Scientist: The target is the RNA-binding protein KhpA from the Terrabacteria group: MSSIAAESKSISGLLEYLIKSLVDDPESVTITEVERPDITVYEVRVAPGDLGRIIGKQGRVVNALRTVARAAARGERRVQVEVISDAS

The starting nanobody, numbered sequentially along its chain, is: DVQLVESGGGLVQAGGSLRLSCAASGFTFDDYWMYWGRQAPGKGREWVSGIGSDGDVTAYASSVKGRFTISRDNAKNTLYLQMNNLKPEDTALYYCARQIDDDADFGNHDGFHWGQGTQVTVSS

Computed backbone of the complex, before any changes:
Amino acid sequence: MSSIAAESKSISGLLEYLIKSLVDDPESVTITEVERPDITVYEVRVAPGDLGRIIGKQGRVVNALRTVARAAARGERRVQVEVISDAS
Amino acid sequence: DVQLVESGGGLVQAGGSLRLSCAASGFTFDDYWMYWGRQAPGKGREWVSGIGSDGDVTAYASSVKGRFTISRDNAKNTLYLQMNNLKPEDTALYYCARQIDDDADFGNHDGFHWGQGTQVTVSS
């Protein structure tokens, strides 16, 4: 596996894999990585009908996804997860 | 009783800004994701934004991403929506909401506790 690109794609790829297993419409799942000076934001796009599944009861599912992303980053930078839903 | 009271709406010109507030009571605010929804005239209610209990995770409808910022102050039991670069299409009654069930279908309004709403009108 290649170096830097593989690491970035590994976190996004891991999130994509997990999210696709949780939703009803895995083909609508997109992960976009946004690099900022002190933080990496993973923008998660899902179909509107899957938003509740990704958030989960009291945010348990999305908080777990954030924890996994932070662990994969190994504390090297701050990680944020942002969910984007197209239309109601 | 869960109570959600929105304020801060008004009439604003396109390109302008407003900050909405939602005062919450009757539940442990810090334990819940909180949401904003809106309903334009003649349309169904759509969700706008959501924020995790600690403020660490946010969600946005793509139509408002980059223009609206959700936030919360857990010490004041208050939810906020900063709305910038407002467009006539943002004209709607804006509602604060808390999820009732753990499988939130945002098209199913019965899955949320809703406030009474605050009107935002954006003139061109």

Colleague: Every structure and binding outcome here is predicted from a modeled interface, and none is measured.

Scientist: What does A104S/F106L do to the binder's CDR3?

Colleague: A104 rests against target G52, and F106 against target L51 and I55. The pair is computed to be unfavorable, and no reliable pose emerges. Leucine may cover that hydrophobic patch less well than the ring, but serine could also be responsible.

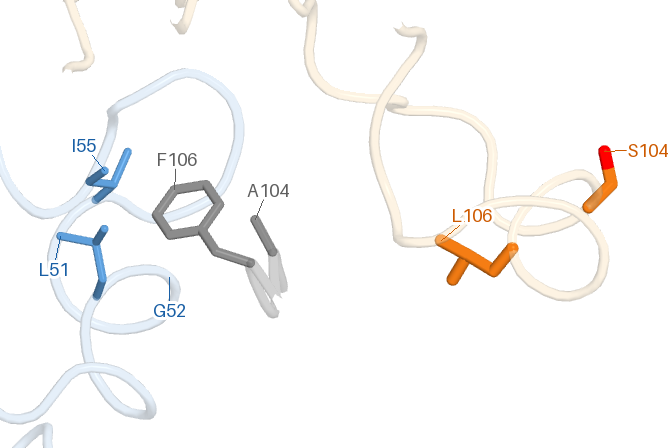
A104S/F106L is laid onto the earlier pose near target L51, G52 and I55, with old side chains gray, new ones orange and target residues blue. These views use one predicted model apiece and draw its polar contacts as dashes; only those that persist from model to model count as bonds in the text.

Scientist: What about A104L/F106Y, at those same contacts?

Colleague: This is also computed to be unfavorable against the start, with the placement uncertain. Extra bulk near target G52, or a hydroxyl on the nonpolar patch, might fit poorly.

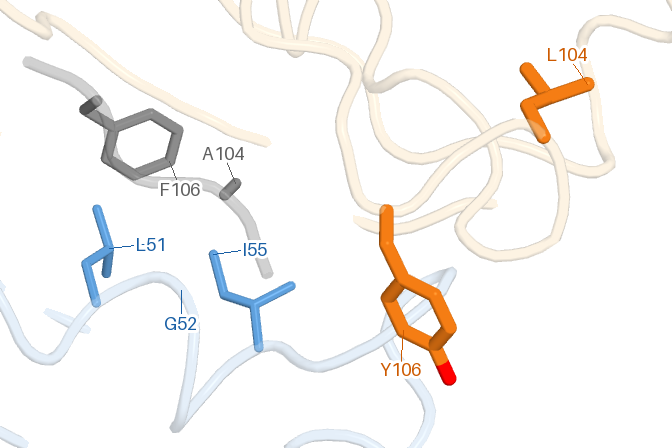
A104L/F106Y is overlaid on the earlier pose beside target L51, G52 and I55.

Scientist: In CDR1, W33 lies across target I55, Q58, G59 and V62. How does W33Q fare?

Colleague: The replacement is computed to be unfavorable and leaves no dependable pose. Flexible, polar glutamine probably cannot stand in for the broad indole face.

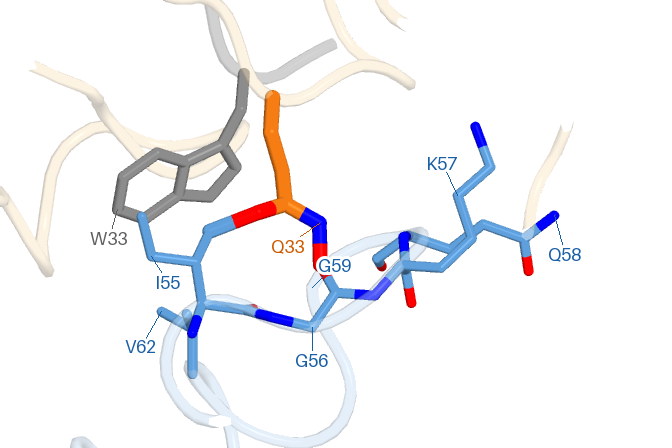
W33Q is shown with target I55, Q58, G59 and V62.

Scientist: And D102S/F106L?

Colleague: Binder D102 touches target K57, while F106 covers target L51 and I55. Changing both is computed to be strongly unfavorable, with no trustworthy pose. Losing an acid beside lysine may compound the loss of the ring.

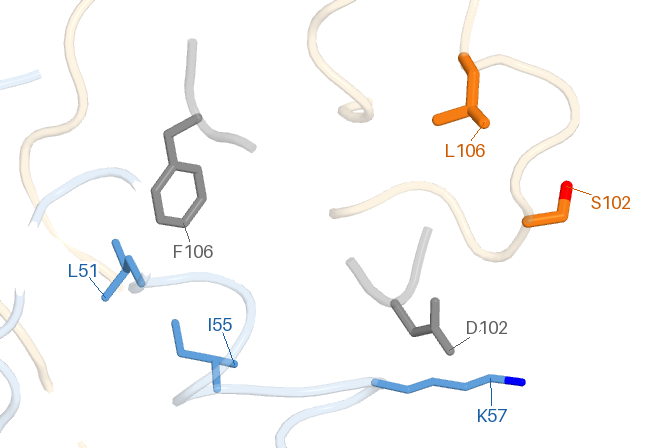
D102S/F106L is placed on the earlier pose with target L51, I55 and K57.

Scientist: S53W/H109L changes a CDR2 and a CDR3 residue, neither in steady contact with the target. What happens?

Colleague: It is computed to be unfavorable, so the starting design remains the current lead. The pose is unresolved, and the contacts offer no explanation.

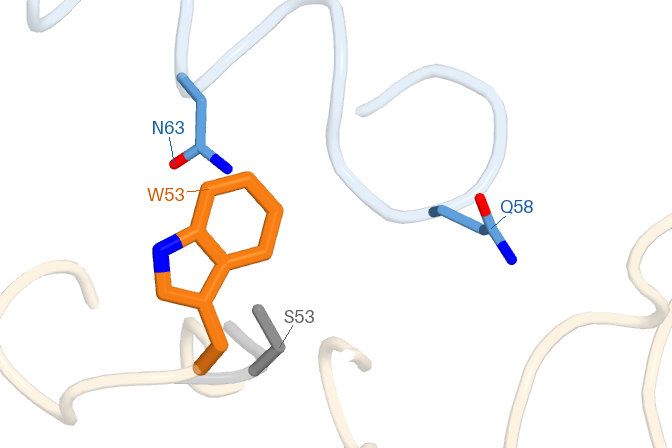
S53W appears near target Q58 and N63.

Scientist: D105 in CDR3 also lacks a steady partner. What does D105E do?

Colleague: That step is computed to be favorable and becomes the current lead. E105 grazes target K57. Elsewhere, binder D56 gains a salt bridge to target R70, binder V57 meets target R66, and binder Q99 hydrogen-bonds to the target Q58 backbone. Binder K65 also no longer sits near the like charge of target R36. The longer acid may reach the lysine more easily, though those wider adjustments could matter as much.

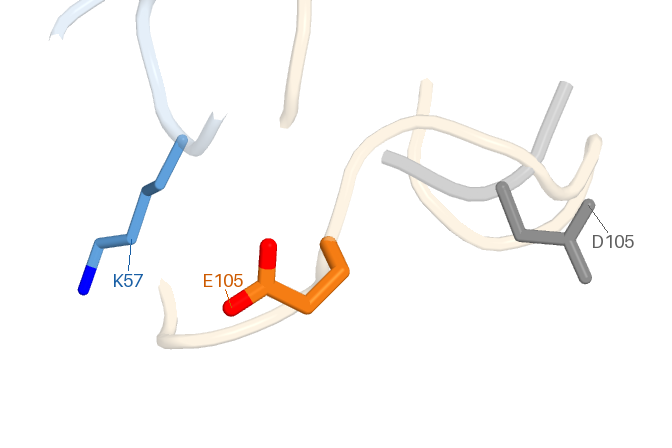
D105E is shown by target K57, with the old binder laid onto the new pose.

Scientist: In CDR2, V57 now sits against target V62 and R66. How about V57I?

Colleague: Compared with the current lead, it is computed to be unfavorable. Isoleucine keeps both partners and adds target N63, so lost contact is not the explanation. The extra carbon may crowd a site that valine already fills.

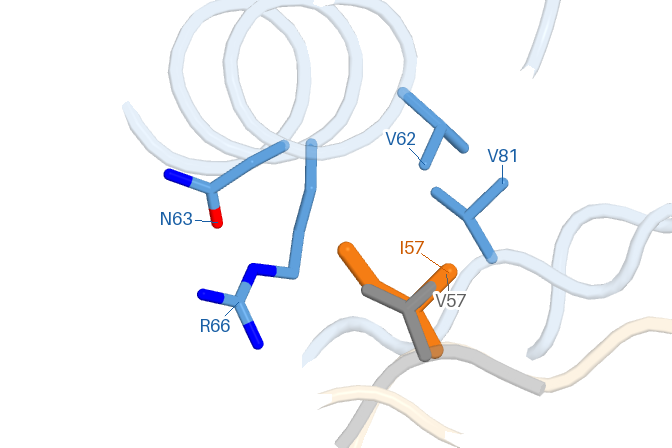
V57I is drawn among target V62, N63, R66 and V81.

Scientist: What comes of A59I/F106T?

Colleague: Binder A59 leans on target V83, and F106 on target L51 and I55. The result is computed to be strongly unfavorable, without a settled pose. Isoleucine could crowd the neighboring backbone pairing, while threonine offers much less hydrophobic surface than phenylalanine.

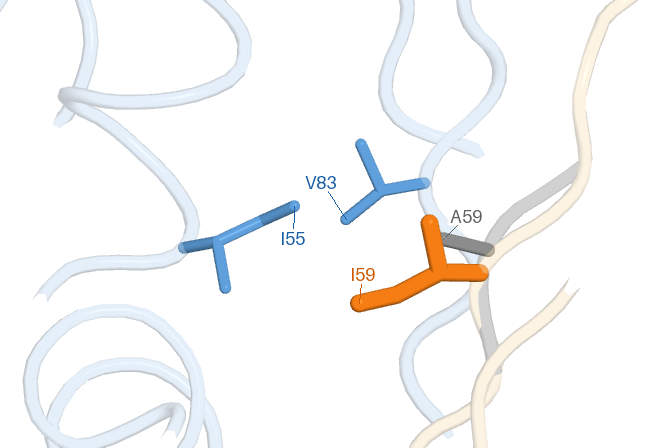
A59I is shown beside target I55 and V83.

Scientist: Next is S53W/Q99A. Binder S53 has no stable contact, while Q99 touches target Q58 and bonds to its backbone.

Colleague: Together they are computed to be favorable, and both join the current lead. W53 lies against target N63, and A99 only brushes target Q58. Binder W47, D56 and T58 lose their respective interactions with target L51, R70 and E82. The new ring or the room freed by alanine may outweigh those losses. S53W fared differently alongside H109L, so context seems to matter.

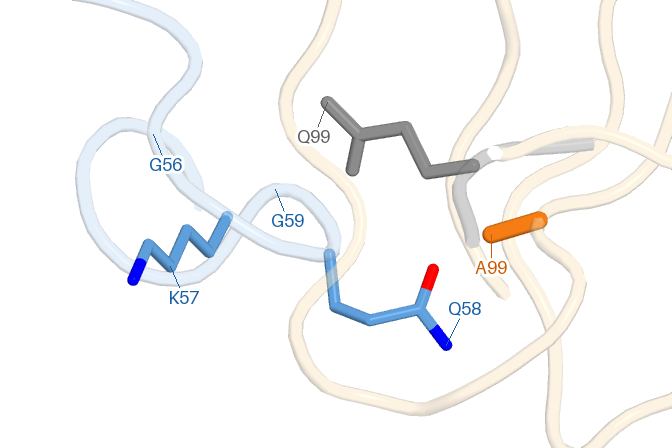
Q99A appears with target G56, K57, Q58 and G59.

Scientist: What about E105F/F106S, with E105 against target K57 and F106 on target L51 and I55?

Colleague: This one is computed to be strongly unfavorable. The binder adopts a different pose, where F105 meets target L22, R60, V61 and A64, and S106 has no lasting contact. Moving the ring along by one position apparently fails to preserve the original anchor.

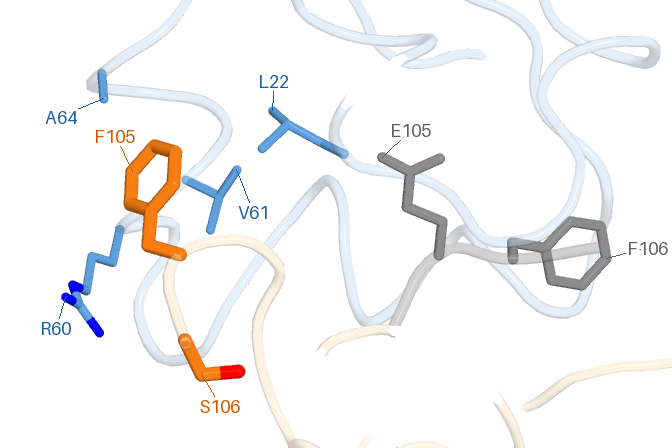
E105F/F106S is shown with target L22, R60, V61 and A64, the old binder overlaid on the new pose.

Scientist: How does W33H/D54Y do?

Colleague: W33 still spans target I55, Q58, G59 and V62, and binder D54 forms a salt bridge with target R66. Replacing them is computed to be strongly unfavorable, and the placement becomes unreliable. A smaller ring and a lost charge are both plausible causes.

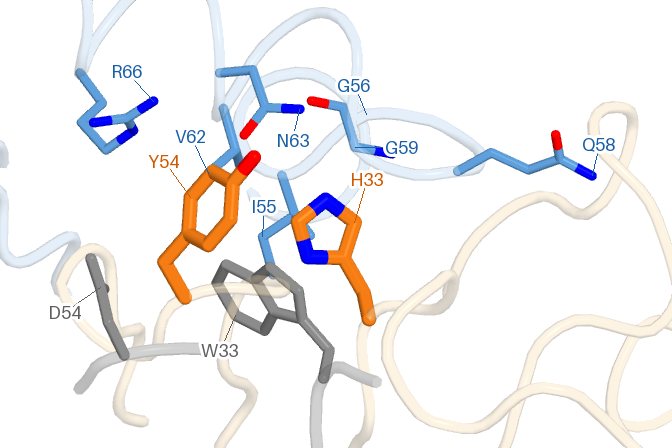
W33H/D54Y is drawn with target I55, Q58, V62, N63 and R66.

Scientist: And D30S/I100K, in CDR1 and CDR3? Neither old residue consistently touches the target.

Colleague: The combination is computed to be favorable and is carried forward. S30 stays out of contact, K100 makes a backbone hydrogen bond to target Q58, and binder W33 gains a hydrogen bond to target N63. Since the K100 bond involves backbone, the benefit may reflect loop positioning, although neither replacement is isolated.

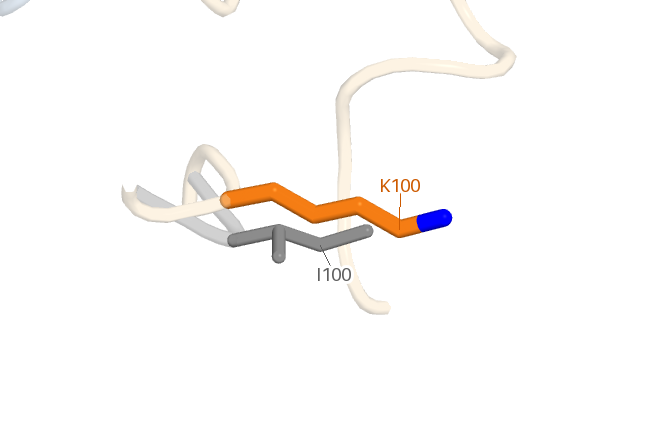
I100K is shown with no target residue close enough to draw.

Scientist: Binder A99 only skims target Q58. What does A99L do?

Colleague: It is computed to be strongly unfavorable, with no convincing pose. Glutamine was accommodated here earlier, so size alone is an unlikely cause. Leucine's branched, nonpolar shape may disturb the base of CDR3.

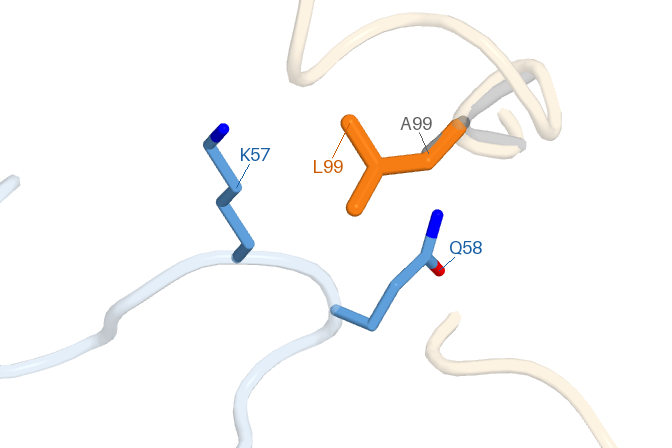
A99L is laid onto the earlier pose near target K57 and Q58.

Scientist: What happens with T58K/A99H?

Colleague: Binder T58 pairs its backbone with target V81 and V83, and A99 lightly touches target Q58. The step is computed to be strongly unfavorable. The pose shifts, neither new residue holds a contact, and binder D56, S62 and K65 lose interactions with target Q80, D86 and E82, respectively. Either replacement might pull the paired strands out of alignment.

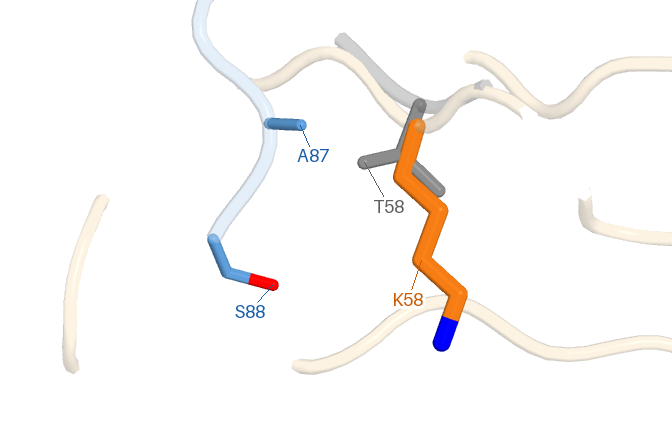
T58K appears near target A87 and S88, with the old binder laid onto the new pose.

Scientist: W53S/E105D restores two starting residues. W53 currently touches target N63, and E105 target K57. How does that compare?

Colleague: Reverting both is computed to be strongly unfavorable. Both contacts disappear, as does the bond from W33 to target N63, and binder D56 loses target R78 and Q80. The longer side chains may help seat other residues, but their shares cannot be separated.

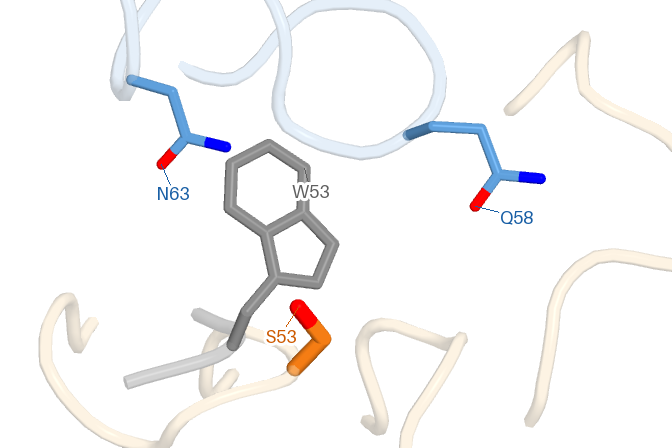
W53S is shown beside target Q58 and N63.

Scientist: In CDR1, D31 has no regular partner and Y35 just reaches target I55. What about D31N/Y35D?

Colleague: The pair is computed to be favorable and enters the current lead. Neither new residue steadily touches the target. Binder W33 and V57 lose contact with target N63, and binder K65 stops packing against target E82. These contacts do not explain the gain.

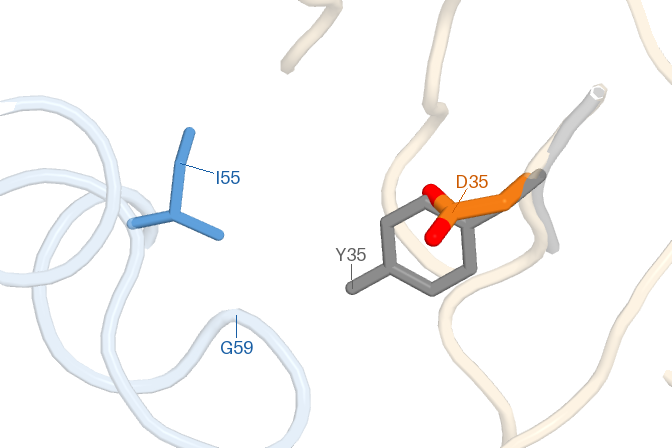
Y35D is drawn with target I55 and G59.

Scientist: And T58W/D101L?

Colleague: Binder T58 bonds to the backbone of target V81 and V83, while D101 grazes target Q58. This change is computed to be strongly unfavorable, and no clear pose results. Tryptophan may obstruct the strand pairing, though leucine could also upset CDR3.

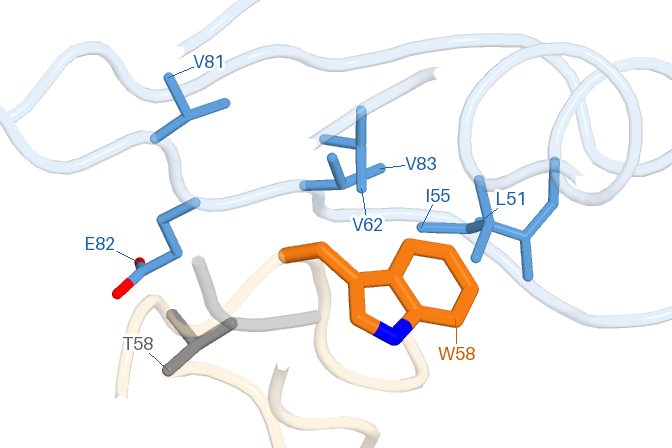
T58W is overlaid on the earlier pose among target L51, I55, V62, V81, E82 and V83.

Scientist: What does G52S/W53S do? Binder G52 makes no stable contact, and W53 rests on target N63.

Colleague: The outcome is computed to be unfavorable. S52 brushes target N63, but S53 has no steady partner. Binder S62 gains bonds to the backbone of target S85 and A87, while binder W47 loses target A87, and D56 loses target R78 and Q80. Both steps that remove W53 lose those D56 contacts, suggesting that the ring helps position CDR2.

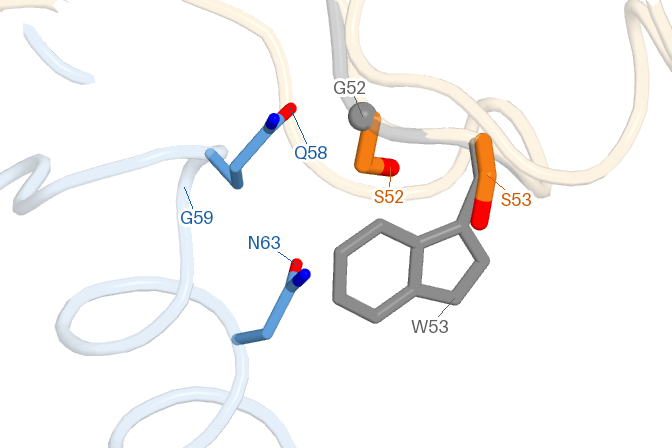
G52S/W53S appears with target Q58, G59 and N63.

Scientist: How about A104S/E105D?

Colleague: By now, neither binder position steadily touches the target. The step is computed to be neutral, so the current lead stays. The new residues also lack contacts, while binder Y32 gains target Q58 and binder D102 loses its salt bridge to target R60. Those changes may offset each other, and glutamate's extra length seems dispensable in this setting.

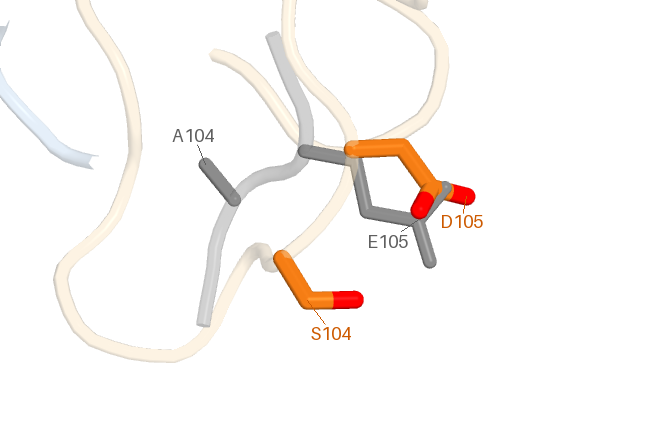
A104S/E105D is shown with no target residue within drawing range.

Scientist: Which design is best overall?

Colleague: The one carrying D30S/D31N/Y35D/S53W/Q99A/I100K/D105E is computed to be far more favorable than the start, with a confidently modeled interface. Its sequence is: DVQLVESGGGLVQAGGSLRLSCAASGFTFSNYWMDWGRQAPGKGREWVSGIGWDGDVTAYASSVKGRFTISRDNAKNTLYLQMNNLKPEDTALYYCARAKDDDAEFGNHDGFHWGQGTQVTVSS

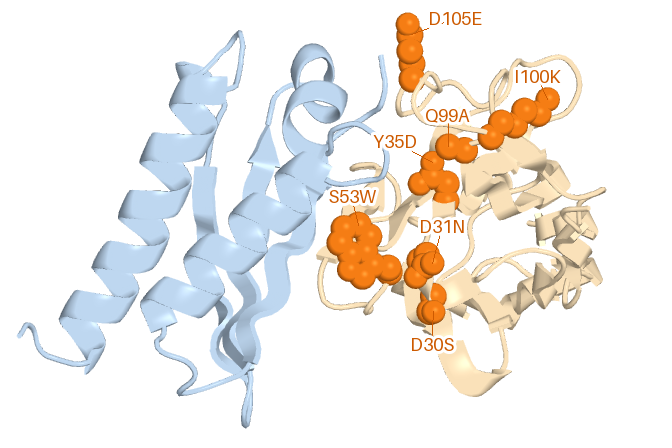
The whole final complex shows the target in pale blue, the binder in pale orange and side chains that differ from the start as orange spheres.

Scientist: What does this target want from a binder?

Colleague: The predictions favor backbone pairing of binder D56, T58, Y60 and S62 along target V81, V83 and S85, with compact side chains at binder positions 57 to 59. They also favor aromatic packing: W33 over target I55, Q58, G59 and V62, F106 on target L51 and I55, W47 on target L51 and A87, and W53 against target N63. Complementary charges complete the site, with binder D54 and D56 facing target R66, D56 also reaching target R78, D102 meeting target R60, and binder K65 pairing with target E43 and E82.

The predictions disfavor W33Q, V57I and A99L individually. They also argue against replacing F106, removing W53, or enlarging binder positions 58 and 59, although that evidence comes only from paired replacements.